# Mutating a minibinder against an Actinomycetota transcriptional regulator

A tyrosine, with its broad aromatic ring, marked one side of the chosen site on this DNA-binding transcriptional regulator from Actinomycetota. Nearby ran a helical surface of small threonines and alanines, a histidine and several arginines. All structures and binding effects described here were predicted by computer, not measured in a laboratory.

Target sequence: MDDAYRSDWWTPELQDLLETIVRLRSPEEARRFFRDLCTPSELEAMAHRWEVVKLLEEGLPYLEIAQRAQASTATVTRVAHWLRRGEGGYRLALDRRKRRPAPSA

Starting minibinder, 75 residues: SPELEAAEAKSKEWFEGDRLYDFLDSANEEQAAEALEVISKIFKALDSDDPDEIVRVLNAGFDRLERIMERAAAQ

Backbone model:
Amino acid sequence: MDDAYRSDWWTPELQDLLETIVRLRSPEEARRFFRDLCTPSELEAMAHRWEVVKLLEEGLPYLEIAQRAQASTATVTRVAHWLRRGEGGYRLALDRRKRRPAPSA
Amino acid sequence: SPELEAAEAKSKEWFEGDRLYDFLDSANEEQAAEALEVISKIFKALDSDDPDEIVRVLNAGFDRLERIMERAAAQ
């Protein structure tokens, strides 16, 4: 962990929030917490970025991804960059998604 | 290699700054498609195991993105 604080994106407040998030135990608990925390617009933006990640993993052309995800070309480009050269979080999430049992809903 | 490190740093500057995304948000369909073609080639090169390919494709790609953006600004 780097030692940055309020003068950087990584702050004690952000760390406390993330530790709280990882203690959520079900999709219902996550739904309740994120709806309290975020506006509908913020949730939609996050959901669109995650959809772009999944479509990028399928190897679709970027313009097609933008159309299918109803996302801007800027959004697709930004997500593609972070998937390849970010913190590895998208890759980690994609890998864990492959290991989970088939969803019933 | 120093060349690969420089190309990767340039890539970070381009994709983590605001300039490219501001352009894409204001671009018409033709401009966006042209830029995306270049961007997709850059990202494909970043997946390569060949450092010389990465350096060559990234440097050429960012030069081309500069020209695309300059041409659009002149309109």

At the start, the binder's third helix laid Leu36 and Phe43 against the target's Tyr62, with Phe43 also reaching Thr77, Ala80, His81 and Arg84. Binder Phe15, Glu16, Tyr21 and Leu24 covered the neighboring surface, while Glu8 and Asp47 formed salt bridges with the target's Arg85 and Arg84, respectively. A script chose the mutations, and each variant was compared with the working design, the best one up to that point.

1. Our model estimated that Leu24Phe and Leu36Arg greatly diminished binding. Leu24 had rested on the target's Ala74, and Leu36 on its Tyr62, Leu63 and Thr73. The variant could not be placed reliably, so extra bulk at 24 and a charge in a largely nonpolar patch were only suspects.

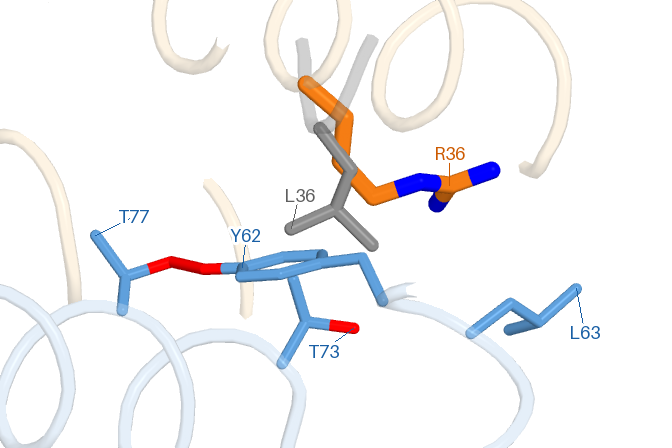
Leu36Arg beside target Tyr62, Leu63 and Thr73, with the old side chain in gray, the new one in orange and target residues in blue. In every panel, a dashed line is a polar contact in that particular model; the text counts only contacts that most of the models share.

2. As a result of Leu36Met and Lys44Asn, predicted affinity increased. Met36 met the same target residues as leucine, and its flexible, unbranched chain may have fitted them better. Neither residue at 44 held a lasting contact, though removing a positive charge near the target's arginines could have helped. Both mutations entered the working design.

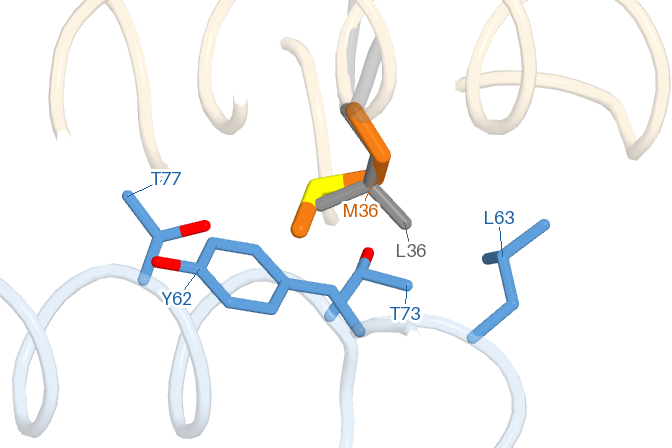
Leu36Met with target Tyr62, Leu63, Thr73 and Thr77.

3. With Leu24Tyr and Phe43Tyr introduced, the modelled affinity fell sharply, and the binder's position became uncertain. Phe43 had sat between the target's Tyr62 and His81, where an added hydroxyl may have lacked room or a partner. The larger ring at 24 was an equally plausible cause.

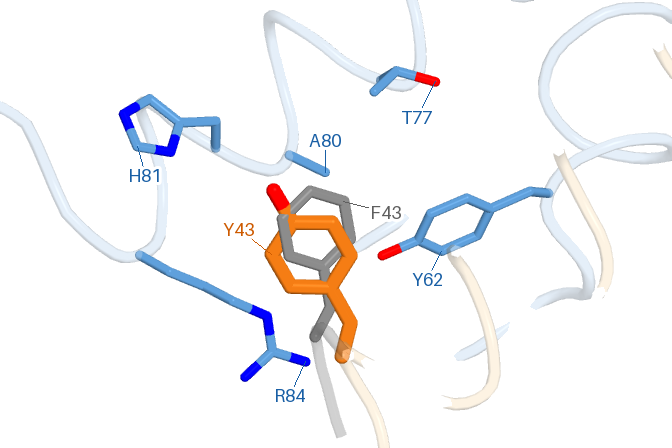
Phe43Tyr among target Tyr62, Thr77, Ala80, His81 and Arg84.

4. Our model estimated that Leu20Val and Asp25Glu left binding about the same. The longer Glu25 hydrogen-bonded to the target's Ser72 and leaned on Ala74, both of which aspartate had only grazed, while Val20 gave up a faint touch on Thr77. The new bond brought no net gain, and neither mutation was kept.

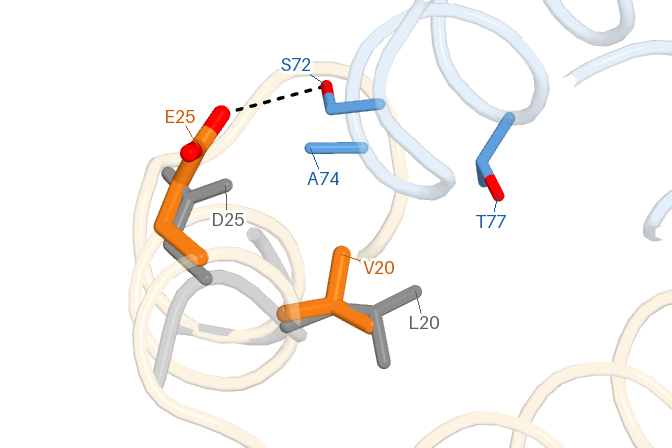
Asp25Glu and Leu20Val near target Ser72, Ala74 and Thr77.

5. As a result of Glu16Ala and Leu24Ile, computed affinity decreased steeply, with no dependable binding arrangement. Glu16 had hydrogen-bonded to the target's His81 and lain against Trp82, and alanine could offer neither that polar group nor that reach. Isoleucine, branched close to the backbone, may also have suited the helix at 24 less well.

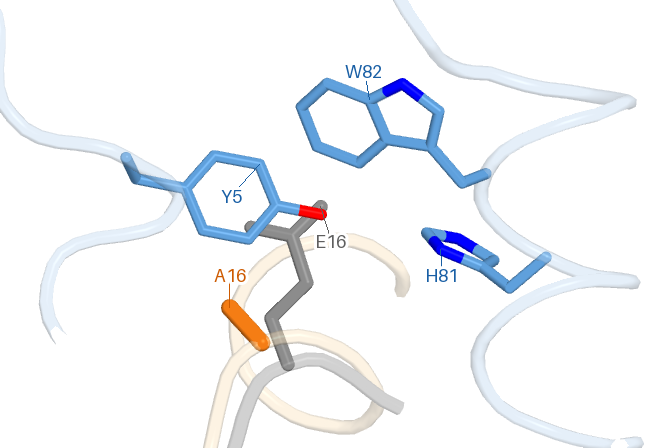
Glu16Ala near target Tyr5, His81 and Trp82.

6. With Met36Leu and Asp47Glu introduced, predicted affinity fell. Leu36 touched the same target residues as methionine, and Glu47 kept the salt bridge to the target's Arg84. However, binder Ser40 left Tyr62 and the backbone hydrogen bond between Phe43 and Arg84 disappeared, suggesting a small shift of the third helix. The working design stayed as it was.

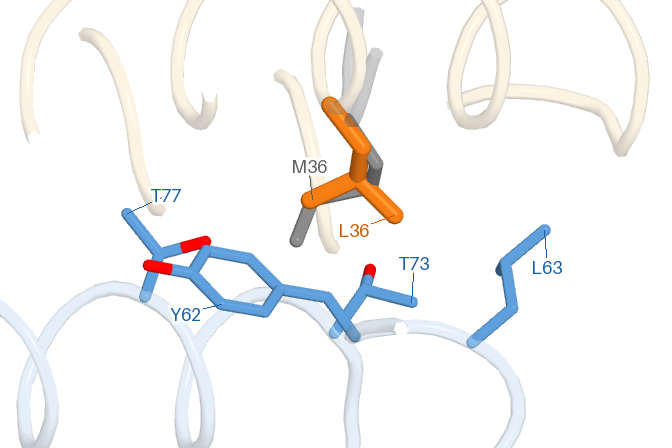
Met36Leu beside target Tyr62, Leu63, Thr73 and Thr77.

7. Our model estimated that Glu16Met, Phe43Trp and Asp47Glu weakened binding severely. It found no trustworthy complex. Tryptophan may have been too large for the space between the target's Tyr62 and His81, but methionine also removed the carboxylate with which Glu16 had bonded to His81.

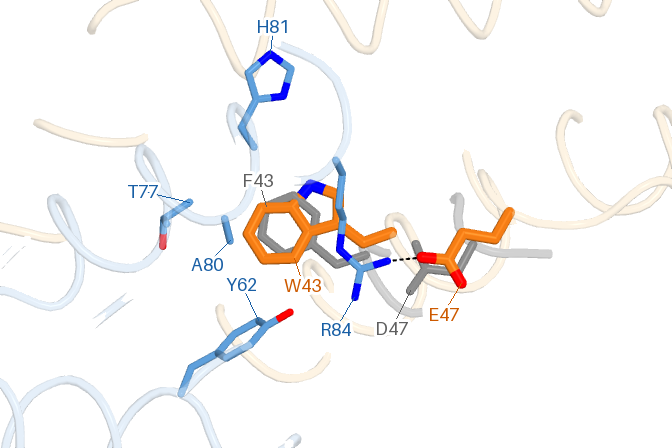
Phe43Trp and Asp47Glu with target Tyr62, Thr77, Ala80, His81 and Arg84.

8. As a result of Glu8Ser, Met36Tyr and Phe43Asp, expected affinity decreased greatly. Ser8 lost the salt bridge to the target's Arg85, and Tyr36 gained a hydrogen bond to Thr73 but left Leu63. Asp43 stayed by Arg84 and Arg85, abandoning the target's Tyr62, Thr77, Ala80 and His81. New polar contacts apparently could not repay so much lost packing.

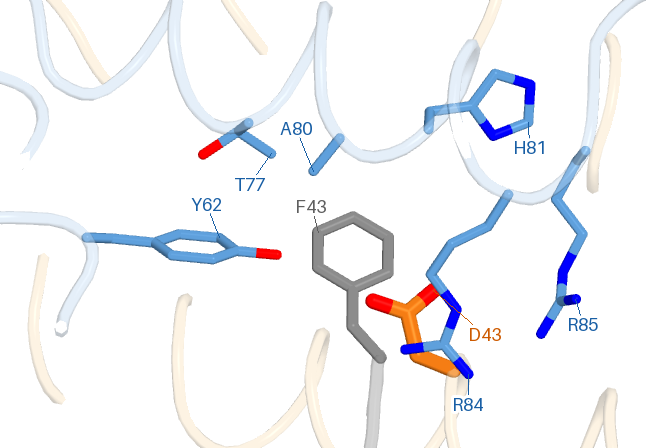
Phe43Asp with target Tyr62, Thr77, Ala80, His81, Arg84 and Arg85.

9. With Gly17Ile and Phe43Leu introduced, modelled affinity rose. Leu43 kept the ring's contacts except the target's Thr77. Ile17, in a binder loop, only brushed the target's Met1 and Asp2, but its neighbors rearranged. Glu16 left His81 and Trp82 to rest on the target's Tyr5 and form a backbone-to-backbone hydrogen bond with Asp2, whose backbone also bonded to binder Asp18. Replacing a flexible glycine may have shaped the loop to hold the target's N-terminus. Both mutations were carried forward.

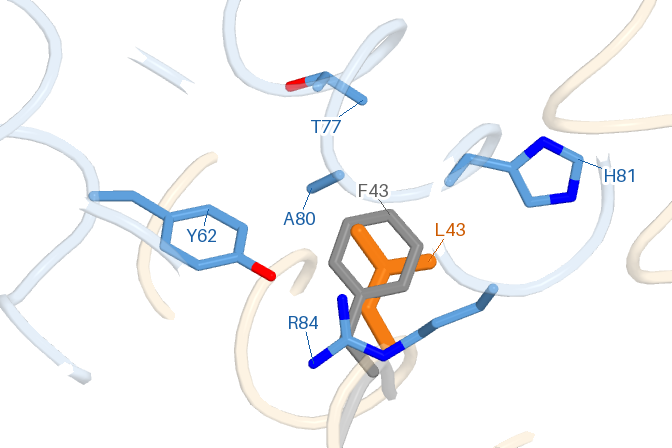
Phe43Leu among target Tyr62, Thr77, Ala80, His81 and Arg84.

10. Our model estimated that Ala33Leu, Met36Arg and Leu43Met sharply diminished binding, and it could not settle on a docked position. Arginine again faced the largely nonpolar patch at the target's Tyr62, making it a likely culprit. Still, added bulk at 33, beside the target's Leu63, or a different shape at 43 could have contributed.

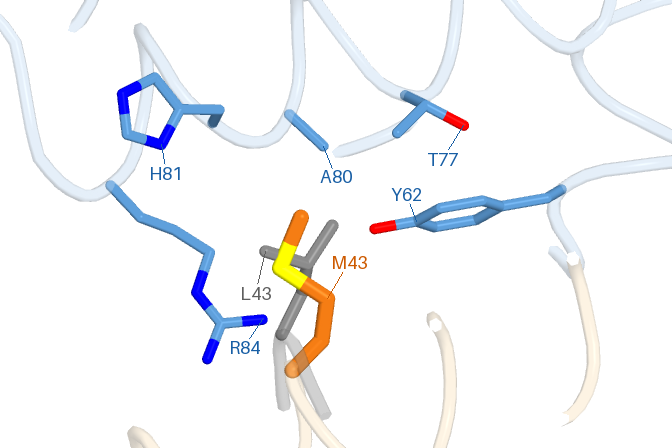
Leu43Met with target Tyr62, Thr77, Ala80, His81 and Arg84.

11. As a result of Phe15Tyr and Ile39Val, predicted affinity dropped steeply, leaving the geometry in doubt. Both original residues had pressed against the target's Thr77, and Phe15 also met His81. An added hydroxyl and a missing carbon are modest changes, so the fit here may have been tight.

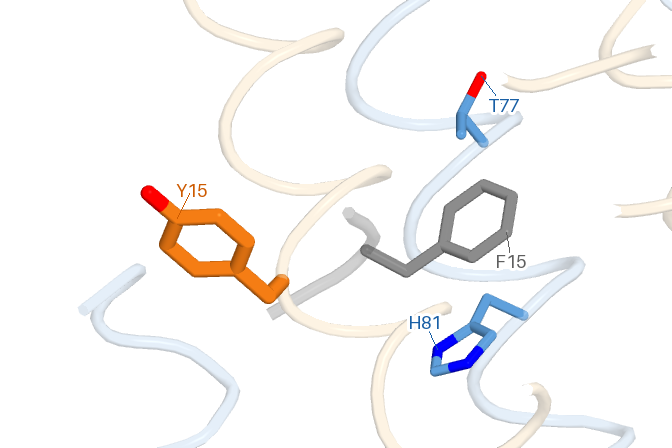
Phe15Tyr, overlaid on the earlier design's pose, near target Thr77 and His81.

12. With Glu16Arg and Leu43Phe introduced, computed affinity fell a long way. Arg16 preserved glutamate's contacts, and Phe43 regained the target's Thr77. Elsewhere, binder Tyr21 lost the target's Asp2 and Tyr5, and Asn44 lost a hydrogen bond it had by then formed with Arg84. The cost seemed to lie in these neighbors, or in the charge reversal at 16.

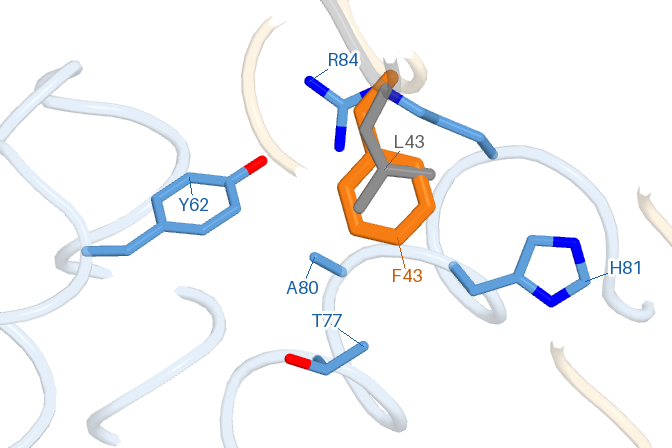
Leu43Phe among target Tyr62, Thr77, Ala80, His81 and Arg84.

13. Our model estimated that Glu8Asp and Asp47Leu greatly reduced binding. The shorter Asp8 no longer reached the target's Arg85, and Leu47 lay against Arg84 without a charge to pair with it. Along with both salt bridges went the hydrogen bonds from binder Glu16 and Asp18 to the target's Asp2.

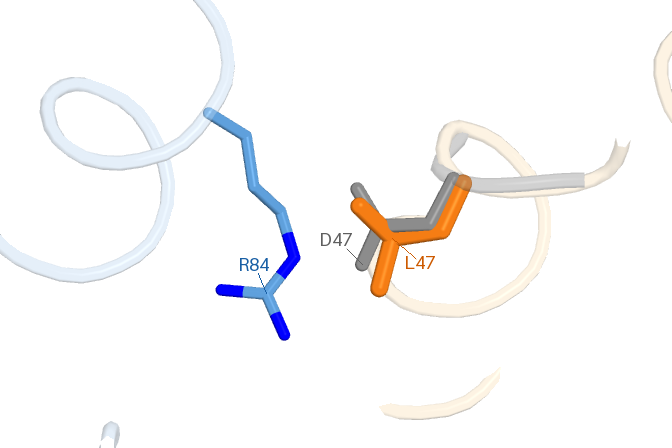
Asp47Leu next to target Arg84.

14. As a result of Tyr21Phe and Val38Ile, expected affinity decreased sharply. Phe21 still covered the target's Ala74, Thr77 and Arg78, but lost touch with Asp2 and Tyr5, including a hydrogen bond to the latter. Position 38 stayed clear of the target, so the missing hydroxyl was the likelier explanation.

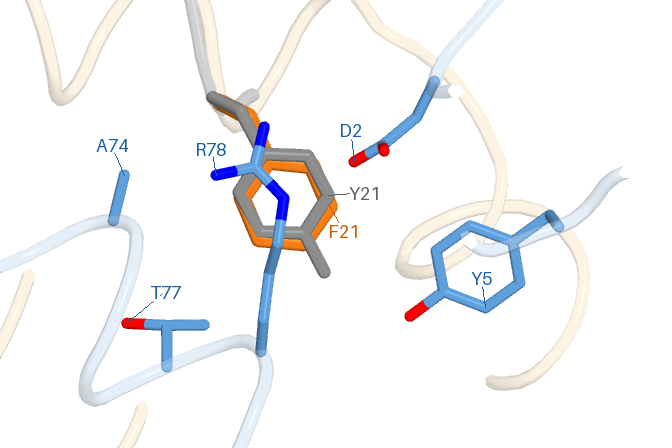
Tyr21Phe with target Asp2, Tyr5, Ala74, Thr77 and Arg78.

15. With Ile17Gly and Gln31Asp introduced, modelled affinity fell. Binder Glu16 swung back to the target's His81 and Trp82, and the loop region's hydrogen bonds to Asp2 vanished. Since position 31 made no lasting contact, this supported the idea that Ile17 worked by positioning its neighbors.

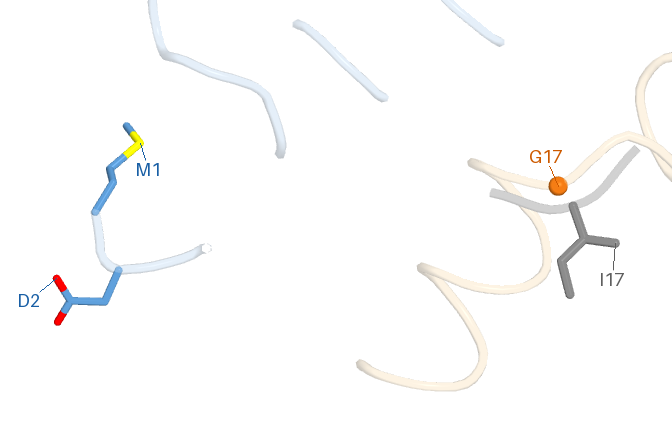
Ile17Gly near target Met1 and Asp2.

16. Our model estimated that Glu16Pro, Asp18Ser and Ile39Met diminished binding drastically, with no credible placement of the binder. Proline lacks an amide hydrogen and constrains the backbone, which may have disrupted the pairing with the target's Asp2. Changes to Asp18, another partner of Asp2, and to Ile39, over Thr77, could also have mattered.

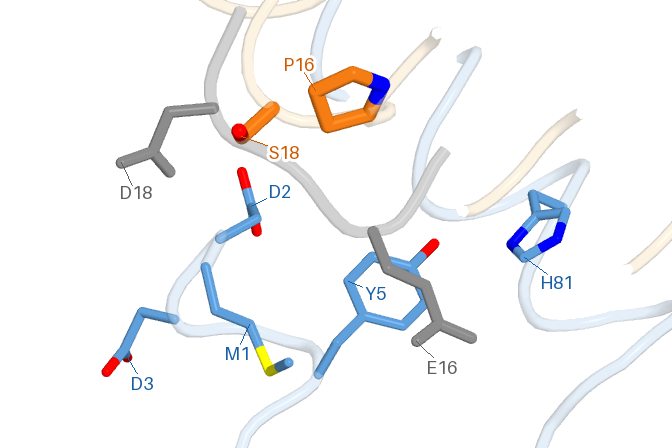
Glu16Pro and Asp18Ser, overlaid on the earlier design's pose, near target Met1, Asp2, Asp3, Tyr5 and His81.

17. As a result of Gln31Asp, Ser40Gln and Arg67Glu, predicted affinity increased. Serine had simply touched the target's Tyr62, whereas the longer Gln40 hydrogen-bonded to the backbone of Leu60 and Tyr62 and lay along Pro61. Binder Ile39 also reached Tyr62, although Met36 left Leu63. Positions 31 and 67 stayed off the target, making Gln40 the probable, though not isolated, cause. All three joined the working design.

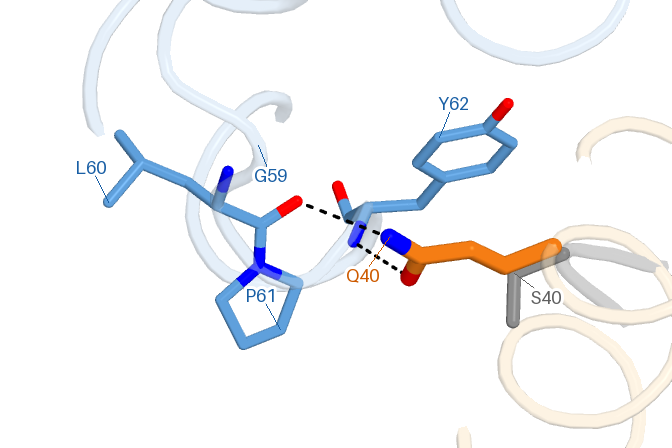
Ser40Gln beside target Gly59, Leu60, Pro61 and Tyr62.

18. With Met36Leu and Gln40Asn introduced, computed affinity fell steeply. Asparagine has the same amide as glutamine on a chain one carbon shorter, and it lost the backbone hydrogen bonds, only skimming the target's Tyr62. Leu36 lost the target's Val76, which methionine had come to touch, and the binder's hold on Asp2 loosened too.

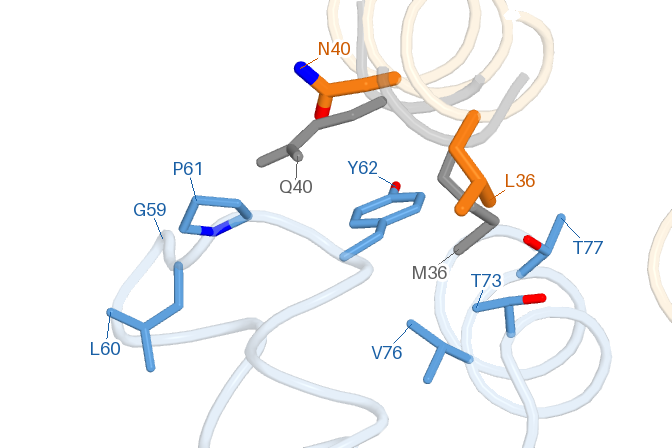
Met36Leu and Gln40Asn with target Leu60, Pro61, Tyr62, Thr73 and Val76.

19. Our model estimated that Glu16Tyr and Leu24Ser strongly diminished binding, and it gave no reliable structure for the complex. A ring at 16 may have crowded the target's Tyr5, while a small polar serine would offer Ala74 little of leucine's nonpolar surface.

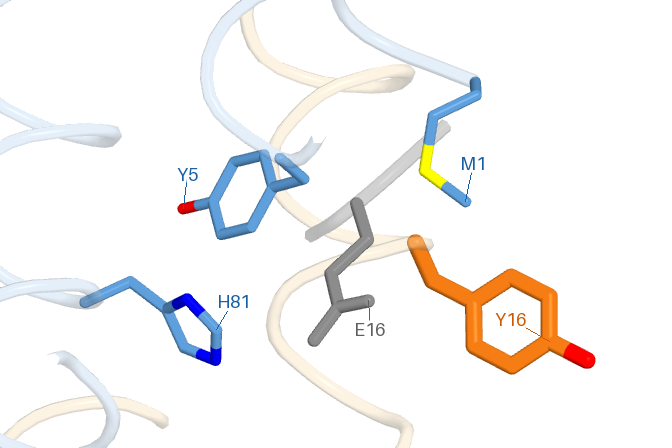
Glu16Tyr, overlaid on the earlier design's pose, near target Met1, Tyr5 and His81.

The best design overall was variant 17, which carried Gly17Ile, Gln31Asp, Leu36Met, Ser40Gln, Phe43Leu, Lys44Asn and Arg67Glu. It was predicted to bind far better than the start, with a confidently modelled interface.

Final sequence: SPELEAAEAKSKEWFEIDRLYDFLDSANEEDAAEAMEVIQKILNALDSDDPDEIVRVLNAGFDRLEEIMERAAAQ

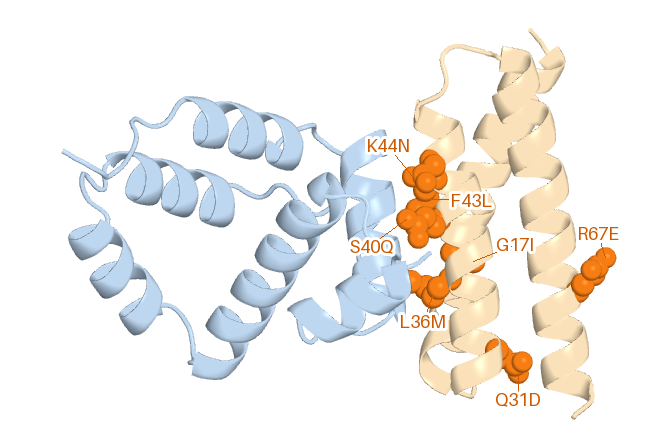
The final complex, with the target in pale blue, the binder in pale orange and side chains that differ from the start as orange spheres.

For this target, the predictions favored nonpolar binder residues over the surface from Tyr62 to His81: Phe15, Leu24, Met36, Ile39 and Leu43. Around that core, they favored polar groups with the right reach. Binder Gln40 bonded to the target's backbone at Leu60 and Tyr62, Glu8 paired with Arg85, and Asp47 and Asn44 engaged Arg84. At the target's N-terminus, they favored Glu16, Ile17 and Asp18 together, with Tyr21 hydrogen-bonding to the target's Tyr5.

The predictions argued against arginine at binder position 36, a charge or a ring larger than phenylalanine at 43, shorter side chains at 8 and 40, glycine at 17 and loss of the hydroxyl at 21. Every variant that replaced Glu16 or Leu24 was also modelled to bind far worse. Because mutations always came in groups, each of these preferences remained an inference.